# Side-chain mutations in a nanobody directed at ribosomal protein uL24c

The target was the large ribosomal subunit protein uL24c from Pyropia yezoensis.

Target sequence: MKGPSKTTKNNTKIKLKKGDLVQVISGSDKTKTGEIIAIIYKTNKVIVKGINLKVKHKKPQQEGETGEIIKFEAPIHTSNVMLFSEQNNIASRSSVIINDKGQKIRKLKKTGELIK

Starting nanobody (numbered sequentially, not by an antibody scheme): QVQLVESGGGLVQAGGSLRLSCAVSGRTSSILSAGWFRQAPGKEREFVATIFWVDGDALYADSVKGRFTISRDTAKNMVFLQMNSLKIEDTALYYCAVSDGYSSDYYSRPAFYDYWGQGTQVTVSS

A model of the two together, with the target as the first chain:
Amino acid sequence: MKGPSKTTKNNTKIKLKKGDLVQVISGSDKTKTGEIIAIIYKTNKVIVKGINLKVKHKKPQQEGETGEIIKFEAPIHTSNVMLFSEQNNIASRSSVIINDKGQKIRKLKKTGELIK
Amino acid sequence: QVQLVESGGGLVQAGGSLRLSCAVSGRTSSILSAGWFRQAPGKEREFVATIFWVDGDALYADSVKGRFTISRDTAKNMVFLQMNSLKIEDTALYYCAVSDGYSSDYYSRPAFYDYWGQGTQVTVSS
């Protein structure tokens, strides 16, 4: 069976922004929270502080030197995170609304909180 | 499977300017960070600047802040370093490097970068 309409153009505009607090909703980091530090629009991925940590290490180059271990955040798909409300301690999807000045703002569906 | 070629180095008088270029080729789709490092004879390789590929956010070593500007052209897979107000102590072999990651903590560590160029010499004279 072919997947339903992978070409439905469900490439909805990414509603997440750099600086947003999100909670991981699936995978090995499920329930952890972190700030979005980068967004990769081409692949619908985000980089979240402290999440999806990968390791690089470098062997010592001279006798007596210690090796080096580098930890960094690798991208994760936006489907694996949701905006997180610290005030209400809950993850929520959002919708876009227009304020009195005609500006688009985001509203958390579960809490009604407005975020920019 | 990524190759980097630096160019734009040369001899310049103190107070002058140079612009370095780095052409990145091969499997470039995974690149998330690009940076410049430098090494003077007898010294360890020193961080100069890094840029996040997606949004162009940049970080600099304190010794070059306000004088150097890193930039990139994602369409041409190019990284640049504009060096102004050059000092004798900026004399070094300058390397371009790229990484498949981003890190606010480790961006200045050479070990973070997966592929390196051969370097271009910058020599600043009095």
């Amino acid at each position: 069976m072919k997947g339903p309409s992978k070409t439905t153009k469900n490439n909805t505009k990414i509603k997440l922004k750099k600086g947003d607090l999100v909670q991981v909703i699936s995978g090995s980091d499920k329930t952890k929270t972190g700030e979005i530090i980068a967004i990769i629009y081409k692949t619908n991925k985000v980089i979240v502080k402290g999440i999806n940590l990968k390791v690089k290490h470098k062997k010592p180059q001279q006798e007596g030197e210690t090796g080096e271990i580098i930890k960094f955040e690798a991208p994760i798909h936006t489907s694996n995170v949701m905006l997180f409300s610290e005030q209400n301690n809950i993850a929520s999807r959002s919708s876009v609304i227009i304020n009195d000045k005609g500006q688009k703002i985001r509203k958390l569906k579960k809490t009604g909180e407005l975020i920019k | 499977q990524v190759q980097l070629v630096e160019s734009g180095g040369g001899l310049v008088q103190a107070g002058g300017s140079l612009r370095l270029s780095c052409a990145v080729s091969g499997r470039t789709s995974s690149i998330l960070s690009a940076g410049w490092f430098r090494q003077a004879p007898g010294k360890e390789r020193e961080f100069v600047a890094t840029i996040f590929w997606v949004d162009g956010d940049a970080l600099y070593a304190d010794s070059v802040k306000g004088r150097f500007t890193i930039s990139r052209d994602t369409a041409k897979n190019m990284v640049f370093l504009q060096m102004n107000s050059l000092k004798i102590e900026d004399t070094a072999l300058y390397y371009c490097a790229v990484s498949d990651g981003y890190s606010s903590d480790y961006y200045s560590r050479p070990a973070f970068y997966d592929y390196w160029g051969q370097g271009t010499q910058v020599t600043v004279s009095s």

All structures and changes in binding described here were predicted computationally, not measured.

## Round 1: G101V and Y102W

In CDR3 of the starting nanobody, the first template, G101 only grazed target F72, while Y102 lay against target I37. Looking at G101V and Y102W together, the predicted binding verdict was favorable, and this variant became the template.

V101 rested on target K56 and F72, whereas W102 made only light contacts. Nearby, binder S103 gained a hydrogen bond to the target K71 backbone, and binder A111 and D114 formed polar contacts with target K58, although binder L32 and F112 lost some contacts. Valine may have filled space that glycine left empty, but neither mutation could be credited alone.

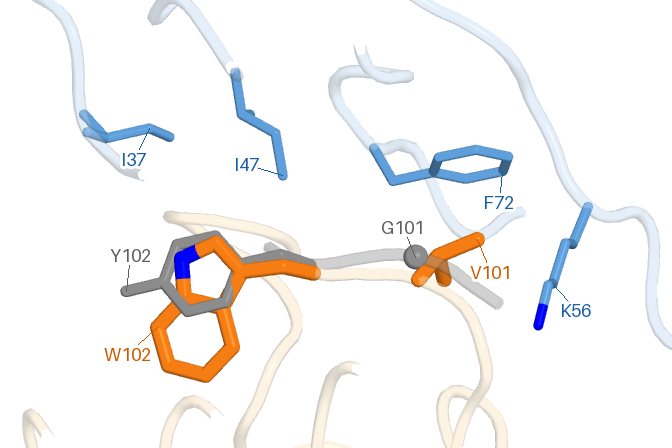
G101V and Y102W with target I37, I47, K56 and F72, showing old side chains in gray, new ones in orange and target residues in blue. These views use one predicted model apiece and draw its polar contacts as dashes; the discussion ignores those that don't recur across predictions.

## Round 2: D105Y and Y106K

In CDR3, D105 formed a salt bridge with target K49, and Y106 lay against target I70 and K71. The double variant's predicted affinity decreased, so the template was kept.

Y105 only brushed target L53 and E73, K106 retained I70 but not K71, and binder S104 lost its hydrogen bond to K49. Removing an acid and adding a base probably suited this lysine-rich surface poorly, though the two effects were not separated.

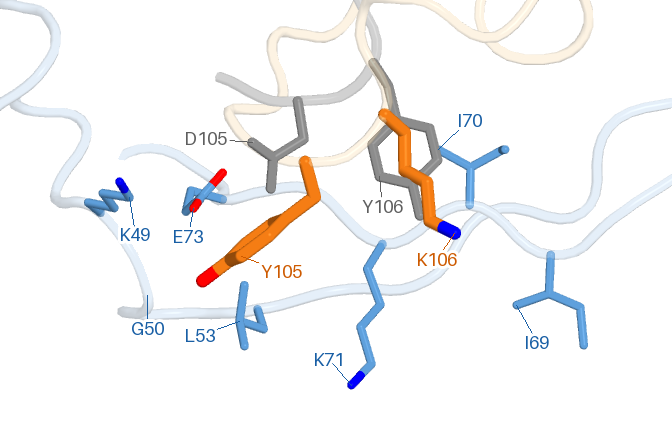
D105Y and Y106K with target K49, L53, I70, K71 and E73.

## Round 3: S104V

S104, in CDR3, was hydrogen-bonded to target K49 and E73. Benchmarked against the template, S104V ranked about equally for predicted binding, and it was not adopted.

Valine gave up the hydrogen bonds and met target I37 instead. The small hydrophobic contact apparently just offset the polar ones lost.

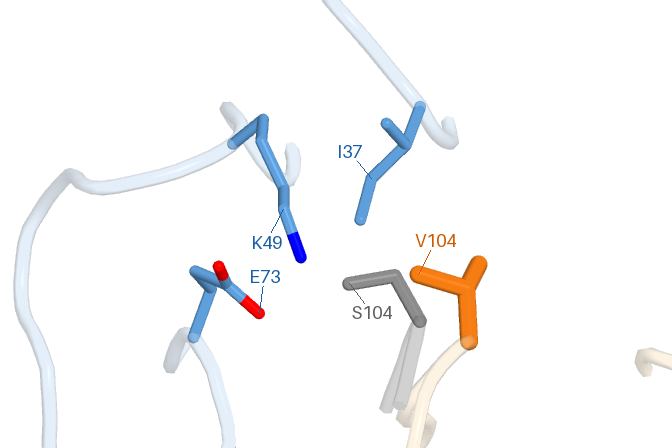
S104V with target I37, K49 and E73.

## Round 4: S104L

The same serine, still bonded to target K49 and E73, was next replaced by leucine. For S104L, the computed binding verdict was favorable, and the mutation entered the template.

L104 also contacted target I37, and the gain came despite binder D105 now lying near the like-charged target E73. Leucine reaches farther than valine and may have covered I37 more effectively.

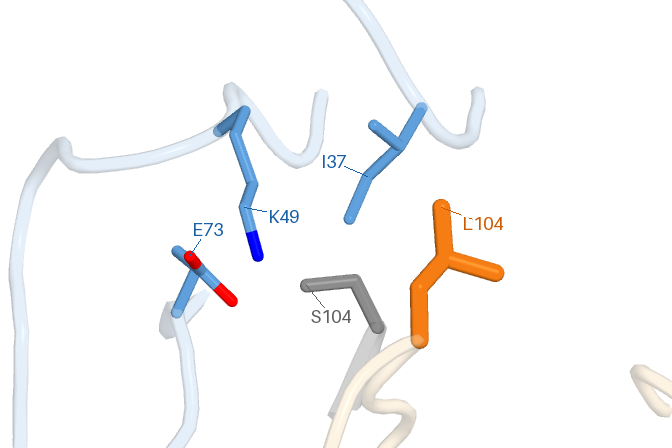
S104L with target I37, K49 and E73.

## Round 5: D57E and V101L

D57, in CDR2, formed a salt bridge with target K18, while V101 rested on target K56 and F72. With D57E and V101L, predicted affinity decreased sharply, and both were discarded.

E57 preserved the salt bridge, but L101 kept only F72. Binder W102 gained contact with target I37 as L104 lost it, and binder F52 left target A38. The longer side chains may have displaced the loops, although the loss could not be assigned to either one.

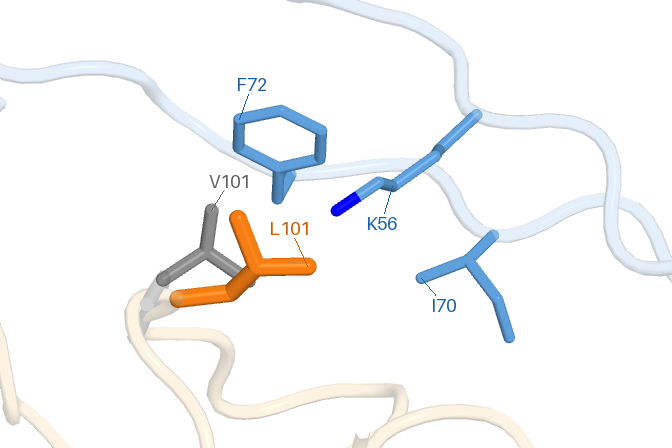
V101L with target K56, I70 and F72.

## Round 6: W102Y

In the current template, W102 lay against target I47. Benchmarked against it, the reversion W102Y ranked lower for predicted binding, so tryptophan stayed.

Y102 touched target I37, A38 and I47 and hydrogen-bonded to the I37 backbone. However, binder F52, S103 and L104 lost their contacts with target A38, F72 and I37, respectively. Tyrosine seemed to gain its own contacts at its neighbors' expense.

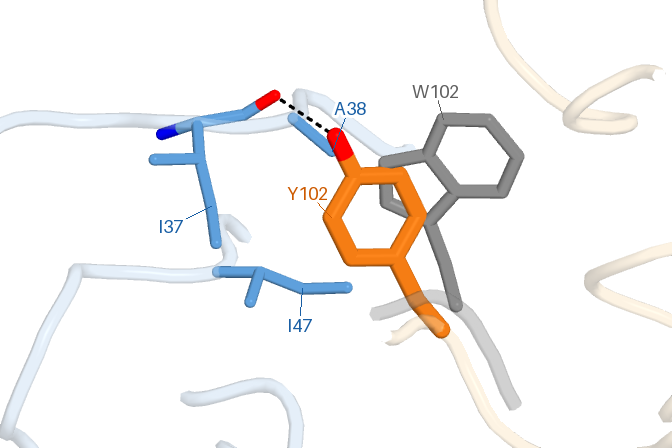
W102Y with target I37, A38 and I47.

## Round 7: L104F

Binder L104 rested on target I37. Looking at L104F, the predicted binding verdict was strongly unfavorable, and leucine was retained.

F104 still reached I37, and binder S99 gained a hydrogen bond to target K56, but binder A111 and D114 lost their polar contacts with target K58. The rigid ring was plausibly too bulky, shifting distant parts of CDR3.

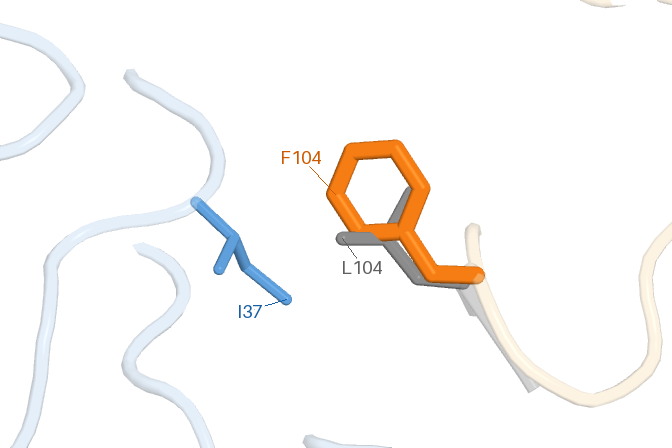
L104F with target I37.

## Round 8: A111W

A111, in CDR3, nestled among target K58, E68 and I70, with a backbone hydrogen bond to K58. The A111W variant's predicted affinity decreased, leaving the template unchanged.

Tryptophan touched the same residues without the hydrogen bond, and binder V101, S103 and Y106 lost contact with target K56, F72 and K71, respectively. A small side chain probably allowed the loop to approach more closely.

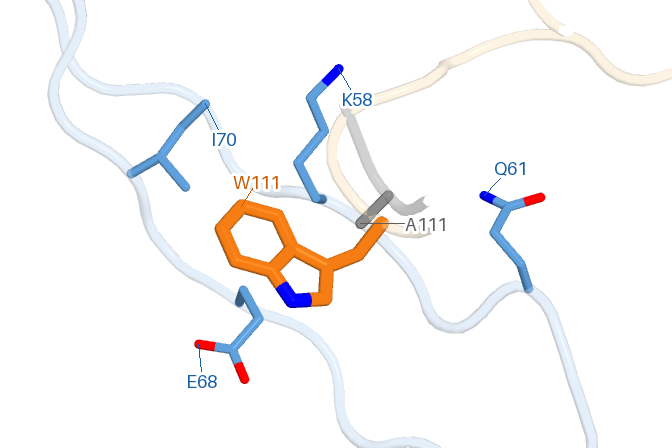
A111W with target K58, Q61, E68 and I70.

## Round 9: Y106F

Binder Y106 lay across target I70 and K71. Compared with the template, Y106F ranked about equally for computed binding and was not carried forward.

Phenylalanine preserved both contacts, suggesting that the ring did the work and the hydroxyl added little.

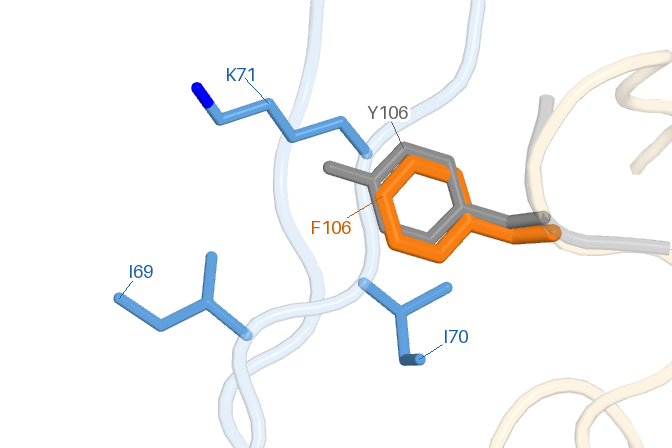
Y106F with target I69, I70 and K71.

## Round 10: V101F

Binder V101 spanned target K56 and F72. For V101F, the modelled binding verdict was unfavorable, so valine remained.

Like leucine earlier, phenylalanine kept F72 but lost K56. Binder F112 gained a backbone hydrogen bond to K56, while binder D100 lost its salt bridge to that lysine, and binder S103 and A111 also lost interactions. The space appeared to suit a compact side chain.

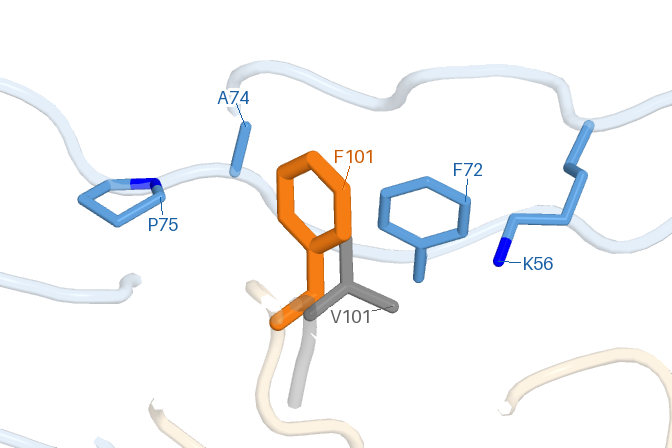
V101F with target K56, F72, A74 and P75.

## Round 11: L104I

Binder L104, in contact with target I37, was exchanged for its isomer. The L104I variant's predicted affinity decreased, and the template was kept.

I104 touched both I37 and target K49, so the contacts did not explain the decline. Shape may have mattered: isoleucine and valine branch next to the backbone, and neither matched leucine.

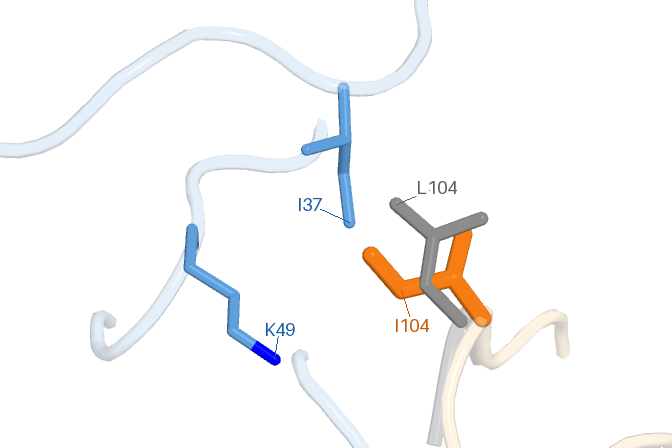
L104I with target I37 and K49.

## Round 12: F52L

F52, in CDR2, lay against target A38. Benchmarked against the template, F52L ranked higher for predicted binding and became the new template.

L52 retained A38. Binder W102 moved from target I47 to I37, and binder R109 gained contact with target I70, although binder A111 lost its hydrogen bond to target K58. The smaller side chain may have given CDR3 room to settle while keeping the site hydrophobic.

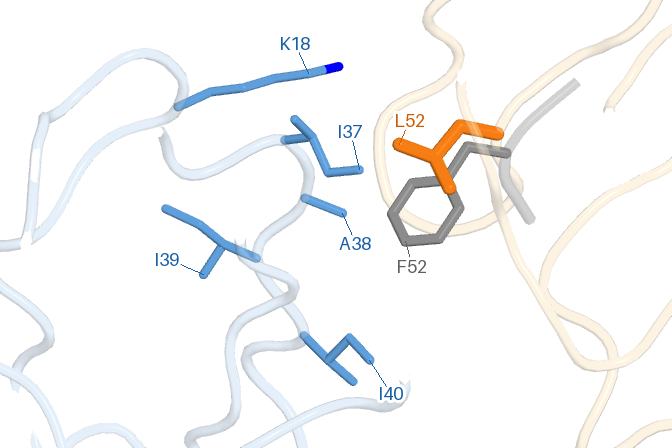
F52L with target K18, I37, A38, I39 and I40.

## Round 13: F112W

F112, in CDR3, rested on target I70. Looking at F112W, the predicted binding verdict was strongly unfavorable, and the mutation was dropped.

W112 still met I70, and binder L32 in CDR1 gained contact with target I40. However, binder R109 lost I70, and binder S103 lost its hydrogen bond to the target K71 backbone. The larger ring probably crowded this part of the loop.

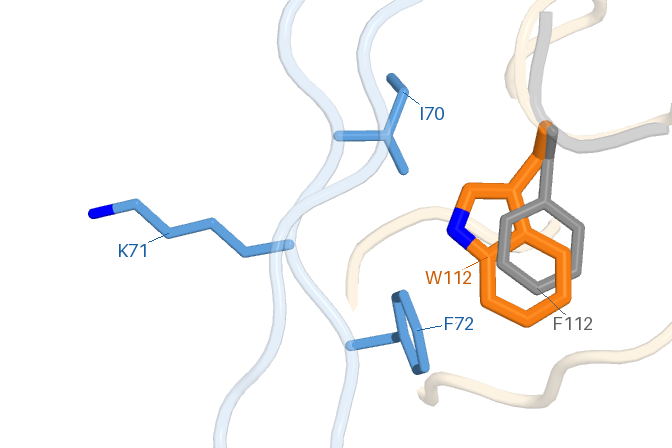
F112W with target I70, K71 and F72.

## Round 14: S103R

S103, in CDR3, hydrogen-bonded to the target K71 backbone and lay against target F72. The S103R variant's predicted affinity decreased greatly, so serine was kept.

The arginine could not be placed reliably, leaving its contacts unknown. A long, positive side chain would plausibly fit poorly where a small hydroxyl had met the backbone of a lysine-rich strand.

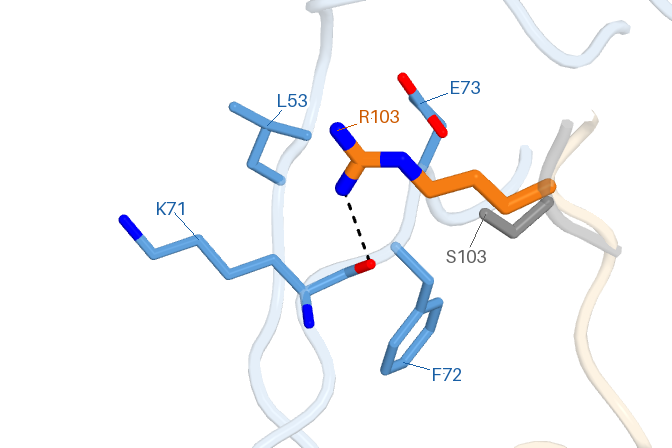
S103R with target L53, K71, F72 and E73.

## Round 15: F112I

Binder F112, on target I70, was next replaced by an aliphatic residue. Relative to the template, F112I ranked lower for predicted binding and was not adopted.

I112 kept I70 and made a backbone hydrogen bond to target K56, while binder L32 reached target I40. Binder S103, however, lost both target K71 and F72. Since tryptophan had also disturbed S103, phenylalanine's particular shape may have supported the loop.

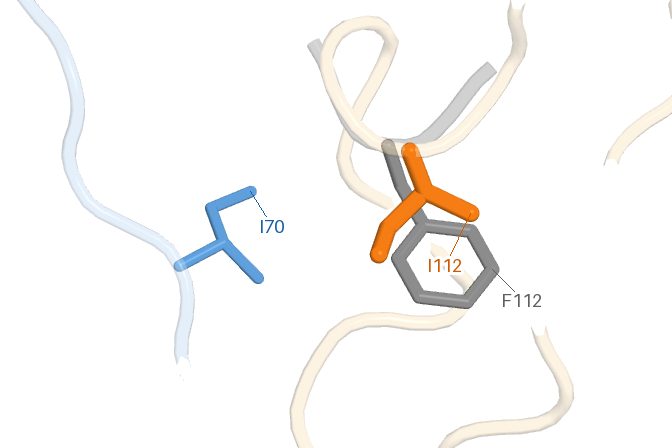
F112I with target I70.

## Round 16: V54A

V54, in CDR2, contacted target I40. For V54A, the computed binding verdict was unfavorable, and valine stayed.

A54 lost I40 and merely skimmed target I39. Binder L32 took up contact with I40, but this apparently did not make up for the hydrophobic surface removed.

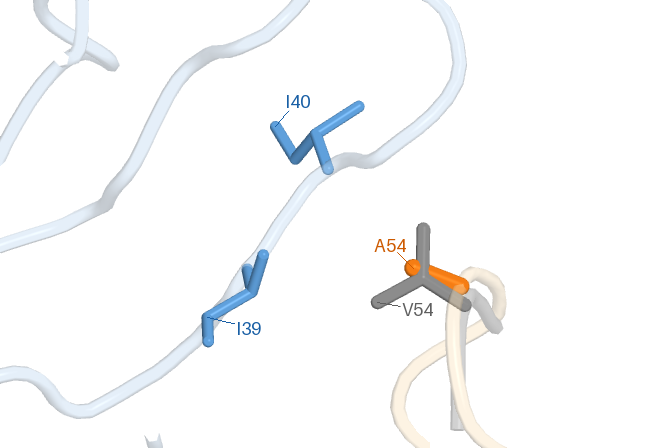
V54A with target I39 and I40.

## Round 17: Y106G

Binder Y106, lying over target I70 and K71, was stripped of its side chain. The Y106G variant's predicted affinity decreased, and the template was unchanged.

Glycine made no persistent contact with the target, although binder L32 again reached target I40. Together with the neutral Y106F result, this suggested that the ring was useful, though glycine may also have loosened the loop.

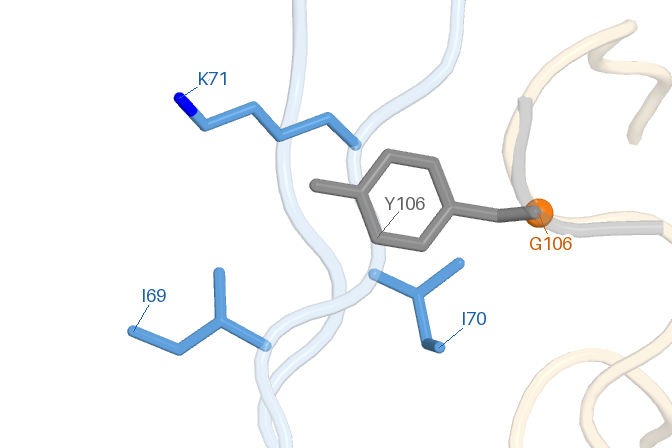
Y106G with target I69, I70 and K71.

## The final design

The best design was the template from round 12, carrying F52L, G101V, Y102W and S104L. It ranked far above the starting nanobody for predicted binding, and its interface was modelled with confidence.

Final sequence: QVQLVESGGGLVQAGGSLRLSCAVSGRTSSILSAGWFRQAPGKEREFVATILWVDGDALYADSVKGRFTISRDTAKNMVFLQMNSLKIEDTALYYCAVSDVWSLDYYSRPAFYDYWGQGTQVTVSS

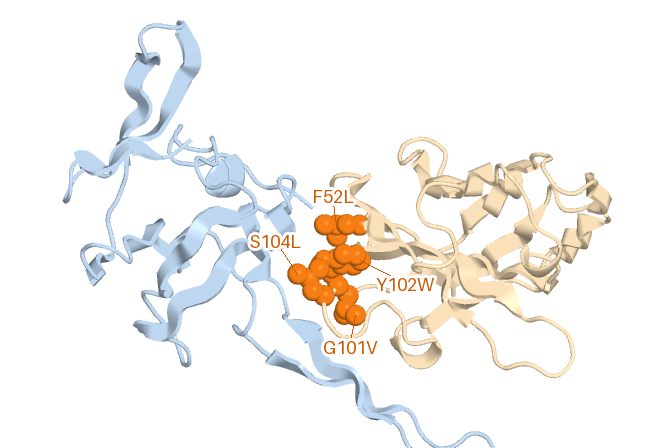
The final complex, with the target in pale blue, the binder in pale orange and side chains that differ from the start as orange spheres.

## What the target wants from a binder

The predictions favored closely fitted hydrophobic side chains over the target's exposed strands. Around target I37, A38 and I40, these were leucine at binder positions 52 and 104, valine at 54 and tryptophan at 102. Around target K56, I70, K71 and F72, they were valine at 101, tyrosine or phenylalanine at 106 and phenylalanine at 112. Small residues were preferred at 103, where serine bonded to the target backbone, and at 111, where alanine sat close to target K58, E68 and I70.

Complementary charges accompanied these contacts. Binder D55 and D57 paired with target K18, D105 with K49, D100 with K56, and D114 with K56 and K58. Binder R109 paired with target E68, and binder S99 hydrogen-bonded to K56. None of these was mutated alone, so their individual worth remained uncertain.

The predictions argued against larger rings at binder positions 101, 104, 111 and 112, arginine at 103, isoleucine at 104 or 112, and trimming 54 or 106 to a minimal residue. They favored side chains that covered the target while leaving the rest of CDR3 in place, since a residue that gained contacts of its own could still lower predicted binding.